# A two-helix minibinder for a bacterial decarboxylase

The starting design is a 64-residue minibinder that lays two helices against 2-oxo-4-hydroxy-4-carboxy-5-ureidoimidazoline decarboxylase from Alphaproteobacteria. Every structure and effect described here is predicted, and none is measured.

Target: MPTDGITLGAINEADDAAAAGMIVPFIERSPLLAARVARRRPFRDPDALAEAVRVEIGALSHDELVAVLRGHPELAPPAPEAMTSHSQSEQGRLGLFVPDGEVRSRLAELNRIYREKFGFPFIVALVRHPDLASVLAAFTVRLSSTAEEEMAAARDEIAAVSRSRILAALGPGDDQAPEPPSFAAQSALG

Starting binder: QKEKLTKEEKKMAKREQKRWEYAKSIEEIAKEEKKKGNSPNNKKTILKIIDAILRMAKEFLKDQ

Co-folded model of the target and the binder:
């Protein structure tokens, strides 16, 4: 993964350009957004970095947001190897990297309808969905939205994508101080 | 307060109810296929769901 070896400490200690370069892998193909986030260093913890991303996404103008959204892949894109490594993994979990040909053809039609209505691809934080049926249910709600509702939803989804990638790479993983074992020790009643 | 909903507010409420009904119908397709032993990632299930969405699409595109 392109985030291997990136640490929060390295991001915090780097200059603006180097920090942005370390942040850009967490943000689907948006160097502008990565640069804005880098200027908010230092980050206390991975949650603070994820929040900075969310805040900067919220600060994007309409045209800036549309450009960022257009940099994200649709479901089962026609050139799957062209996606970032994170997007390939996220889509692959749901069978969307090289789906069955009939499924791909039907998804392509849904993608065209969505893009015709909104002018950007359908974006969803795939990690939050247990299966493709769940994604398609969300697609239905999203397709029926007004333009204003959909822009707000898409903004939330790209923030969720970046948050998931940040937390997976930088923590709180299994080596964080998780739920304290003191619950078990405190209730040592068995 | 219900008596004072504008015409526009009533139209929006009806649109939201319809959108949720469509989402629920998609979930019901997956549930019915699961009862038949088909996983939610099964090709037949996914094609049924997509075809349902495609049939509803004209209403989505005209919801303005």
């Amino acid at each position: 993964m392109p985030t291997d070896g990136i640490t929060l400490g390295a991001i915090n200690e780097a200059d603006d350009a180097a920090a942005a370069g370390m942040i850009v892998p967490f943000i689907e193909r948006s160097p502008l957004l990565a640069a804005r986030v880098a200027r908010r260093r230092p980050f206390r913890d991975p949650d603070a970095l994820a929040e900075a991303v969310r805040v900067e996404i919220g600060a994007l103008s309409h045209d800036e947001l549309v450009a960022v959204l257009r940099g994200h892949p649709e479901l089962a894109p026609p050139a799957p190897e062209a996606m970032t490594s994170h997007s390939q993994s996220e889509q692959g979990r749901l069978g969307l990297f090289v789906p069955d040909g009939e499924v791909r053809s039907r998804l392509a039609e849904l993608n065209r309808i969505y893009r015709e209505k909104f002018g950007f691809p359908f974006i969803v934080a795939l990690v939050r969905h247990p299966d493709l049926a769940s994604v398609l249910a969300a697609f239905t709600v999203r397709l029926s939205s007004t333009a204003e509702e959909e822009m707000a939803a898409a903004r939330d989804e790209i923030a969720a994508v970046s948050r998931s990638r940040i937390l997976a790479a930088l923590g709180p993983g299994d080596d964080q101080a998780p739920e304290p074992p003191s619950f078990a020790a405190q209730s040592a009643l068995g | 307060q219900k008596e004072k909903l504008t015409k526009e507010e009533k139209k929006m409420a009806k649109r939201e109810q319809k959108r949720w009904e469509y989402a629920k119908s998609i979930e019901e397709i997956a549930k019915e296929e699961k009862k038949k032993g088909n996983s939610p990632n099964n090709k037949k299930t996914i094609l049924k769901i997509i075809d349902a969405i495609l049939r509803m699409a004209k209403e989505f595109l005209k919801d303005q």

Below, residues numbered 100 or higher belong to the target, and the rest to the binder. Binder helix 2 runs along a hydrophobic strip that includes Val103, Leu110 and Leu136, with charged residues at its rim. Helix 1 reaches from Ala137 to Glu149.

Each round is compared with the reference, the best design so far. Substitutions carry forward only when a variant becomes the reference. They come in pairs, so individual effects can only be inferred.

## The charged rim

Round 1 tests Asp51→Thr + Asp63→Val. Asp51 forms a salt bridge with Arg106, while Asp63 has no steady target contact. When the pair is introduced, the predicted complex is about as tight as before, and the reference stands. Thr51 hydrogen-bonds to Arg106 and Val63 stays free, suggesting that a neutral polar group can replace this charge.

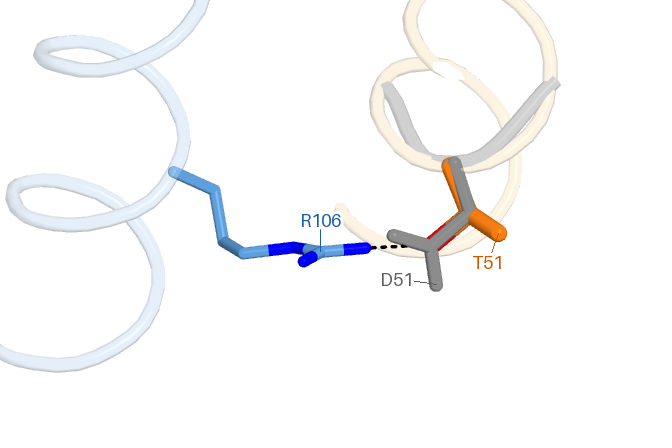
Asp51→Thr beside Arg106, with the old side chain gray, the new one orange and target residues blue. In every panel, a dashed line is a polar contact in that particular model; the description keeps to bonds found in a majority of the models.

Round 2 tests Glu16→Gly + Leu47→Gln. Glu16 makes no steady contact, whereas Leu47 rests against Glu102, Val103 and Arg106. Predicted engagement of the target wanes. Gln47 hydrogen-bonds to Glu102 and keeps Arg106 but leaves Val103. The bond may not repay the lost nonpolar contact, and glycine may also destabilize helix 1.

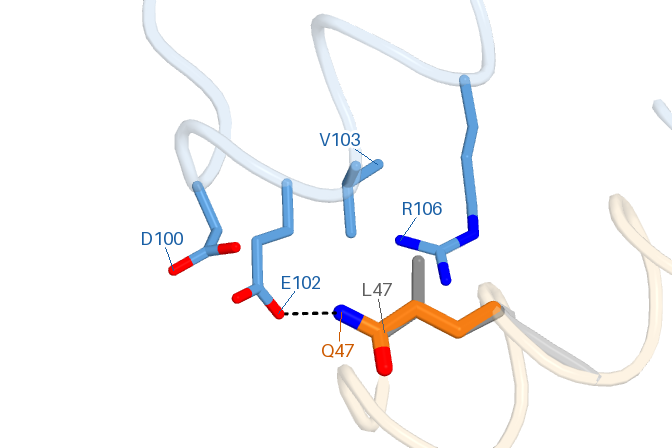
Leu47→Gln with Asp100, Glu102, Val103 and Arg106.

Round 3 tests Ile26→Gln + Lys43→His. Ile26 touches Ala137, and Lys43 forms salt bridges with Asp100 and Glu102. Introducing the pair lowers the computed affinity. Gln26 hydrogen-bonds to Thr140 and His43 to Glu102, but both salt bridges disappear. Shorter and mostly neutral, histidine probably suits this acidic patch less well.

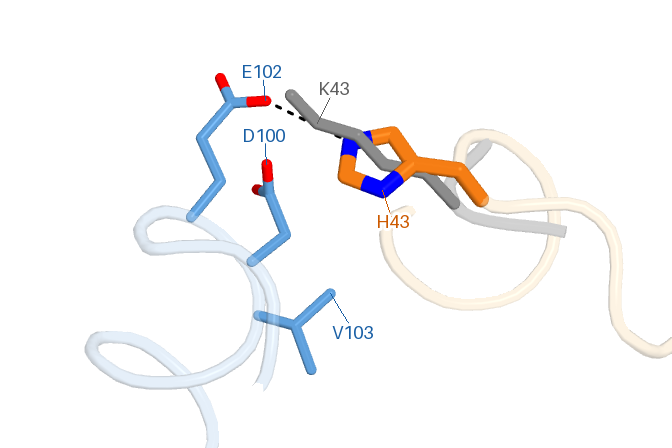
Lys43→His with Asp100, Glu102 and Val103.

## Around Ser144 and the hydrophobic strip

Round 4 tests Arg19→Lys + Phe60→Met. Arg19 hydrogen-bonds to Ser144, Ser145 and the Val141 backbone and pairs with Glu149. Phe60 lies against Leu143 and Ser144. Once these substitutions are made, the binder is predicted to bind more tightly, and this variant becomes the reference. Lys19 retains the salt bridge and the Ser145 bond, and Met60 keeps both neighbors. Tyr22 now reaches Ser144, and Met56 reaches Thr140. Slimmer side chains may let the helices settle more snugly.

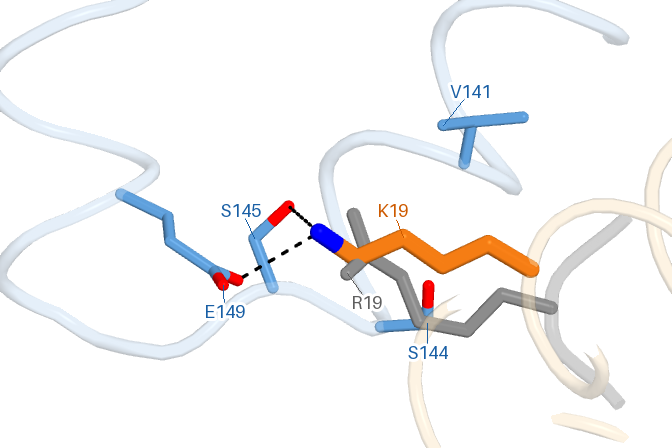
Arg19→Lys with Val141, Ser144, Ser145 and Glu149.

Round 5 tests Ile26→Phe + Ile53→Leu. Ile26 meets Ala137, while Ile53 nestles among Leu110, Leu136 and Phe139. The pair is expected to weaken the complex. Both new residues touch Thr140, at the expense of Ala137 and Leu136, and Lys19 loses its salt bridge. Shape seems to matter here as well as hydrophobicity.

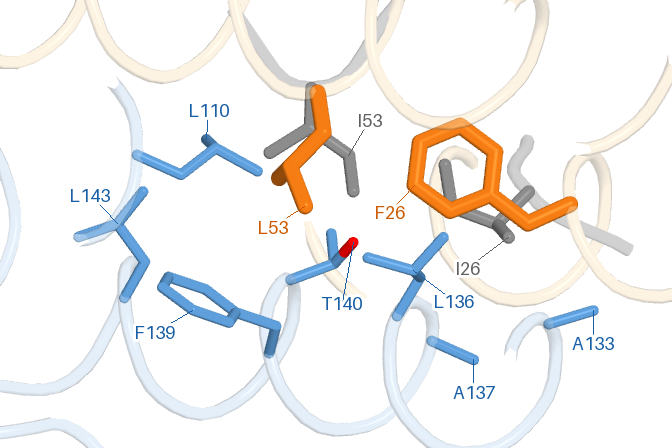
Ile53→Leu and Ile26→Phe with Leu110, Leu136, Ala137, Phe139 and Thr140.

Round 6 tests Ile46→Met + Met60→Trp. Ile46 fits among Val103, Leu132, Ala133 and Leu136, and Met60 covers Leu143 and Ser144. With these changes, the modelled binder may well bind less avidly. Met46 keeps only Val103 and Leu132, while Trp60 moves to Lys117. Methionine appears to fill the hollow poorly, and tryptophan may be too bulky for its site.

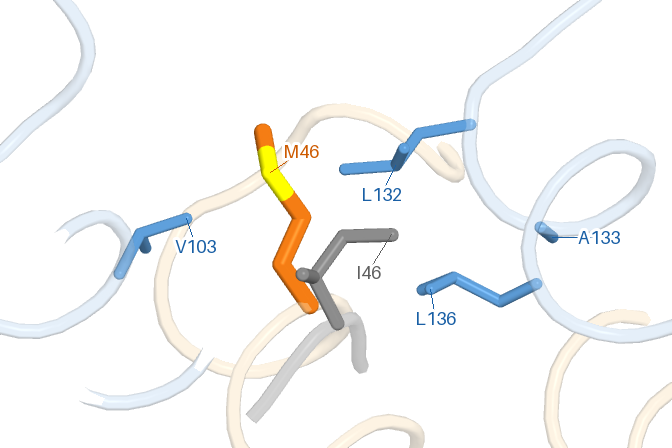
Ile46→Met with Val103, Leu132, Ala133 and Leu136.

Round 7 tests Glu16→Asn + Ile26→Gln. In this reference Glu16 lies near the like-charged Glu149, and Ile26 still meets Ala137. When both are replaced, the predicted complex is weaker. Asn16 has no steady contact, and Gln26 shifts to Thr140. Any relief from repulsion is apparently outweighed, perhaps by losing Ala137.

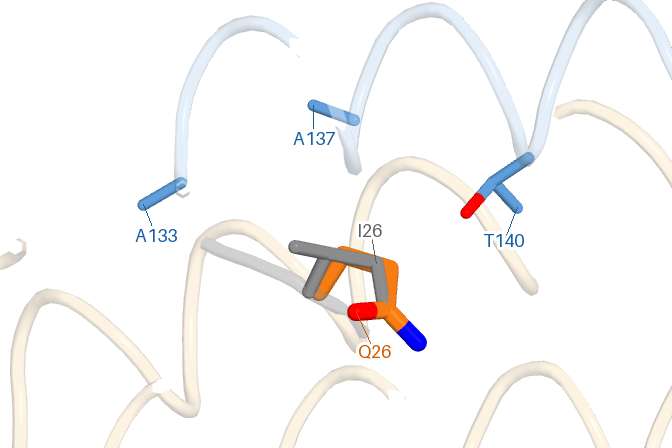
Ile26→Gln with Ala133, Ala137 and Thr140.

Round 8 tests Tyr22→Leu + Leu54→Gln. Tyr22 spans Thr140 and Ser144, and Leu54 leans on Glu109 and Leu110. Engagement of the target declines in the prediction. Leu22 reaches only Thr140. Gln54 keeps Leu110 and hydrogen-bonds to Arg106, but Ile50 loses Leu136. Reduced nonpolar coverage is a plausible cause.

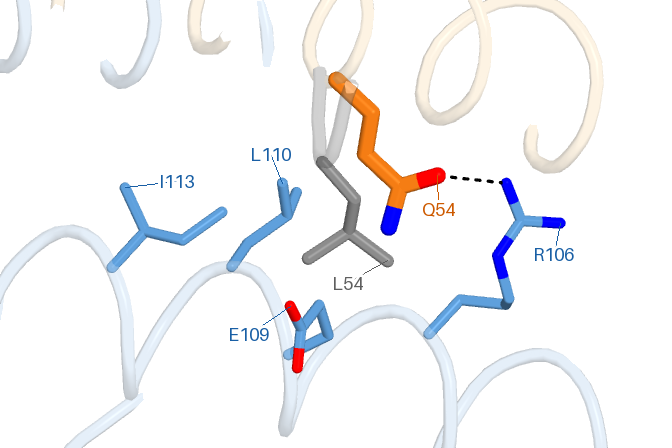
Leu54→Gln with Arg106, Glu109, Leu110 and Ile113.

## Around Val103 and its neighbors

Round 9 tests Ile26→Met + Ile46→Tyr, replacing the isoleucines on Ala137 and in the hollow beside Val103. Introducing them sharply lowers the predicted affinity. Met26 only grazes Thr140, and Tyr46 retains just Leu132. The aromatic ring is probably too large for the hollow.

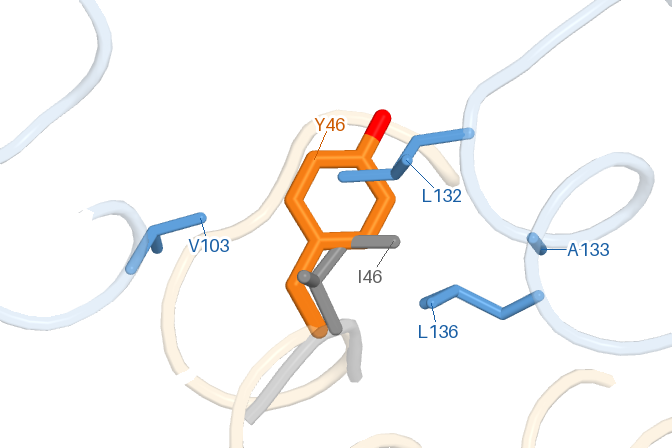
Ile46→Tyr with Val103, Leu132, Ala133 and Leu136.

Round 10 tests Ile26→Phe + Leu47→Asp. The old residues touch Ala137 and the Glu102, Val103 and Arg106 cluster, respectively. Once the pair is in place, the binder is expected to bind far more loosely. Phe26 moves to Thr140, and Asp47 gives up leucine's packing while placing a negative charge near Glu102. Lys43 also loses its bridge to Asp100. Repulsion likely compounds the poorer fit.

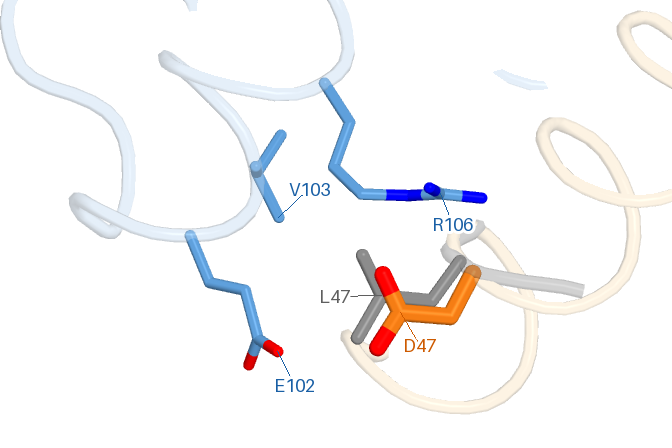
Leu47→Asp with Glu102, Val103 and Arg106.

Round 11 tests Lys19→Leu + Ile46→Ser. Lys19 touches Val141, Ser144 and Ser145 and pairs with Glu149, while Ile46 fills its hollow. These substitutions are expected to weaken the complex greatly. Leu19 touches only Ser144, Ser46 merely brushes Leu132 and Leu136, and Tyr22 loses its contacts. Each helix seems to lose an anchor.

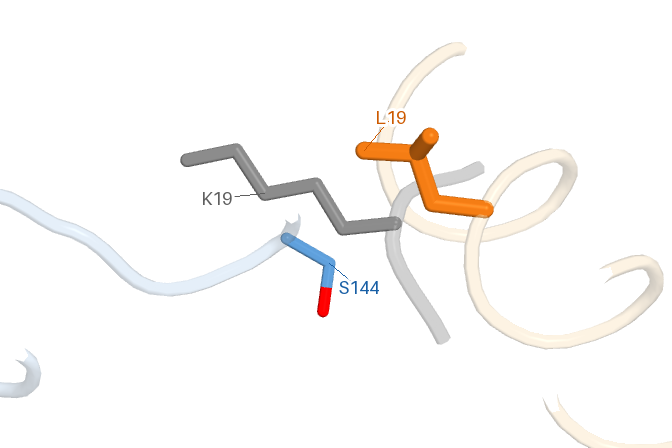
Lys19→Leu near Ser144, with the old binder superposed on the new pose.

Round 12 tests Lys19→Asn + Ile50→Val. Lys19 supplies a bridge to Glu149, and Ile50 contacts Arg106, Leu107, Leu110 and Leu136. With this pair, the binder may well bind less avidly, according to the prediction. Asn19 hydrogen-bonds to Ser144 but forms no salt bridge, and Val50 no longer reaches Leu107. Both may simply be too short.

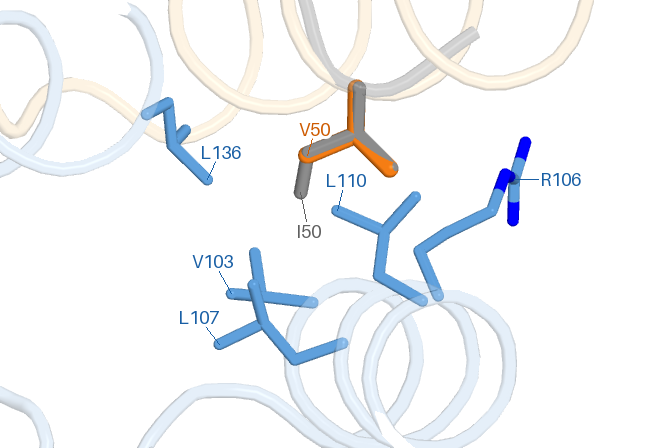
Ile50→Val with Val103, Arg106, Leu107, Leu110 and Leu136.

## The C-terminal half of helix 2

Round 13 tests Trp20→Val + Leu61→Lys. Neither old residue steadily touches the target. When both are replaced, the predicted complex is tighter, and this variant becomes the reference. Val20 remains free, and Lys61 only skims Glu116. Elsewhere, Asn41 gains contact with Asp131 and a hydrogen bond to the Leu132 backbone, while Lys19 loses its Ser145 bond. A positive charge near Glu116 may help, but the contacts do not clearly explain the gain.

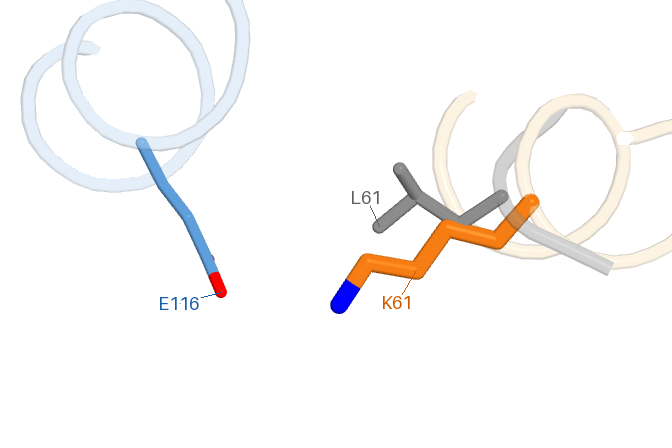
Leu61→Lys beside Glu116.

Round 14 tests Ile53→Leu + Leu54→Ile. Both old residues touch Leu110, with Ile53 also meeting Leu136 and Phe139, and Leu54 meeting Glu109. Computed engagement of the target diminishes. Leu53 trades Leu136 for Thr140, Ile54 adds Arg106, and Asn41 loses its hydrogen bond. Composition is unchanged, which points to side-chain branching as the cause.

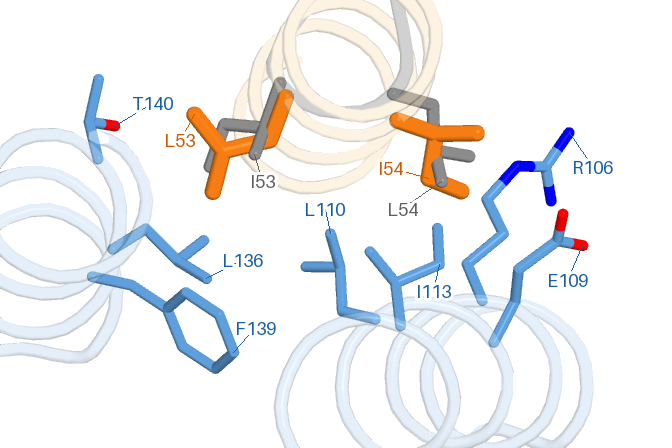
Ile53→Leu and Leu54→Ile with Arg106, Glu109, Leu110, Leu136, Phe139 and Thr140.

Round 15 tests Lys19→Leu + Met60→Leu. Lys19 touches Val141 and Ser145 and pairs with Glu149, while Met60 covers Leu143 and Ser144. Introducing the leucines greatly lowers the modelled affinity. Leu19 meets only Ser144, Leu60 has no steady contact, and Arg15 also loses its bridge to Glu149. Leucine seems to lack the charge needed at 19 and the reach needed at 60.

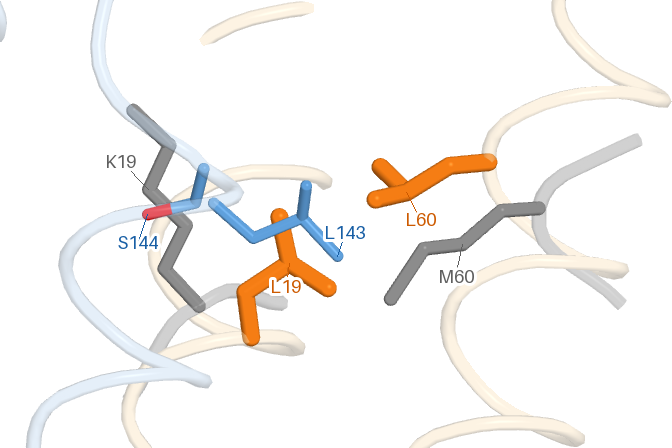
Lys19→Leu and Met60→Leu near Leu143 and Ser144, with the old binder superposed on the new pose.

Round 16 tests Ile53→Leu + Gln64→Asp. Ile53 sits among Leu110, Leu136 and Phe139, and Gln64 grazes Lys117. Once these changes are made, the binder is predicted to bind more loosely. Asp64 remains peripheral, and Leu53 again exchanges Leu136 for Thr140. Lys61 gains a salt bridge with Glu116, yet this apparently fails to offset the altered packing.

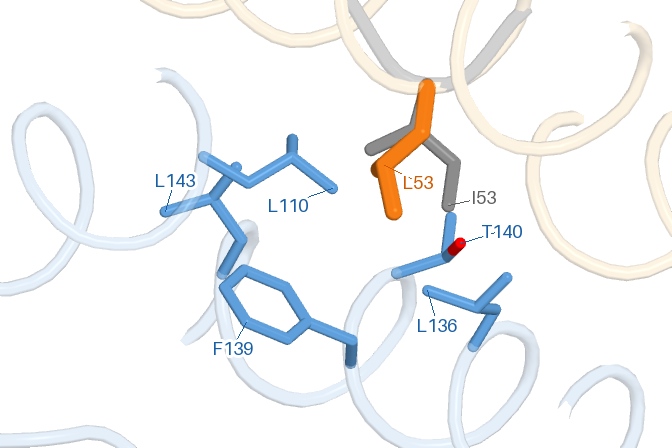
Ile53→Leu with Leu110, Leu136, Phe139, Thr140 and Leu143.

Round 17 tests Ile26→Phe + Ile53→Leu on the current reference, where Ile26 meets Ala137 and Ile53 meets Leu110, Leu136 and Phe139. The pair is expected to weaken the complex severely. Phe26 only brushes Leu136 and Thr140. Leu53 adds Thr140 and this time keeps Leu136, so losing that contact cannot be leucine's whole story. Lys19 loses Val141 and Ser145, and Tyr22 loses Thr140, suggesting that helix 1 is displaced.

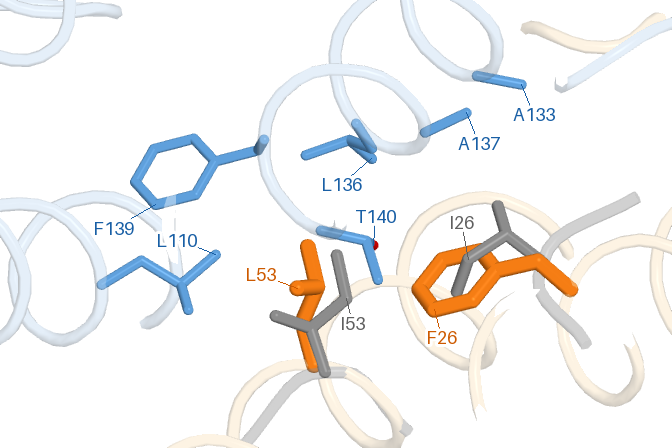
Ile53→Leu and Ile26→Phe with Leu110, Leu136, Ala137, Phe139 and Thr140.

## What the target wants from a binder

The best design comes from round 13 and carries Arg19→Lys + Trp20→Val + Phe60→Met + Leu61→Lys. It is predicted to bind more tightly than the starting design, with a confidently modelled interface.

Final binder: QKEKLTKEEKKMAKREQKKVEYAKSIEEIAKEEKKKGNSPNNKKTILKIIDAILRMAKEMKKDQ

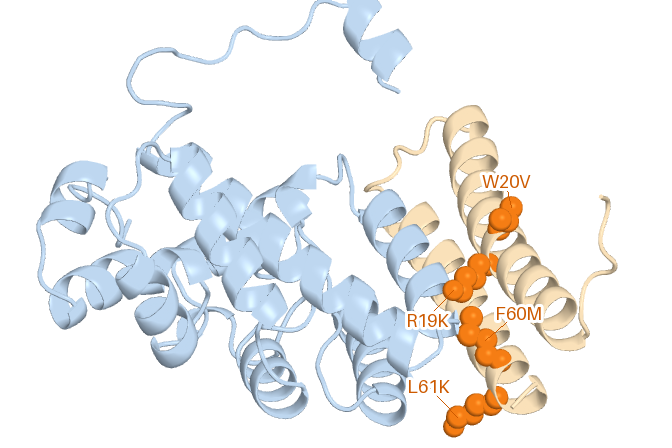
The final complex, with the target pale blue, the binder pale orange and side chains that differ from the start as orange spheres.

The predictions favor a closely fitted aliphatic face on helix 2: isoleucine at 46, 50 and 53 and leucine at 47 and 54, supported by the untested Ile49 and Ala57. On helix 1, they favor Ile26 against Ala137 and Tyr22 across Thr140 and Ser144. Methionine suits position 60 beside Leu143.

At the rim, they favor long, positive side chains, with Lys43 facing Asp100 and Glu102, and Arg15 and Lys19 facing Glu149. Position 51 tolerates aspartate or threonine beside Arg106. Val20 and Lys61 appear beneficial together, although neither is tested alone.

The predictions argue against aromatic bulk at 26 or 46, polar residues in place of the aliphatic ones, a negative charge at 47, a neutral residue at 19, and leucine at 53 or 60. Because every substitution has a partner, the firmest lessons are the recurring ones: every variant that replaces Lys19, Ile26, Ile46 or Ile53 is predicted to bind less well.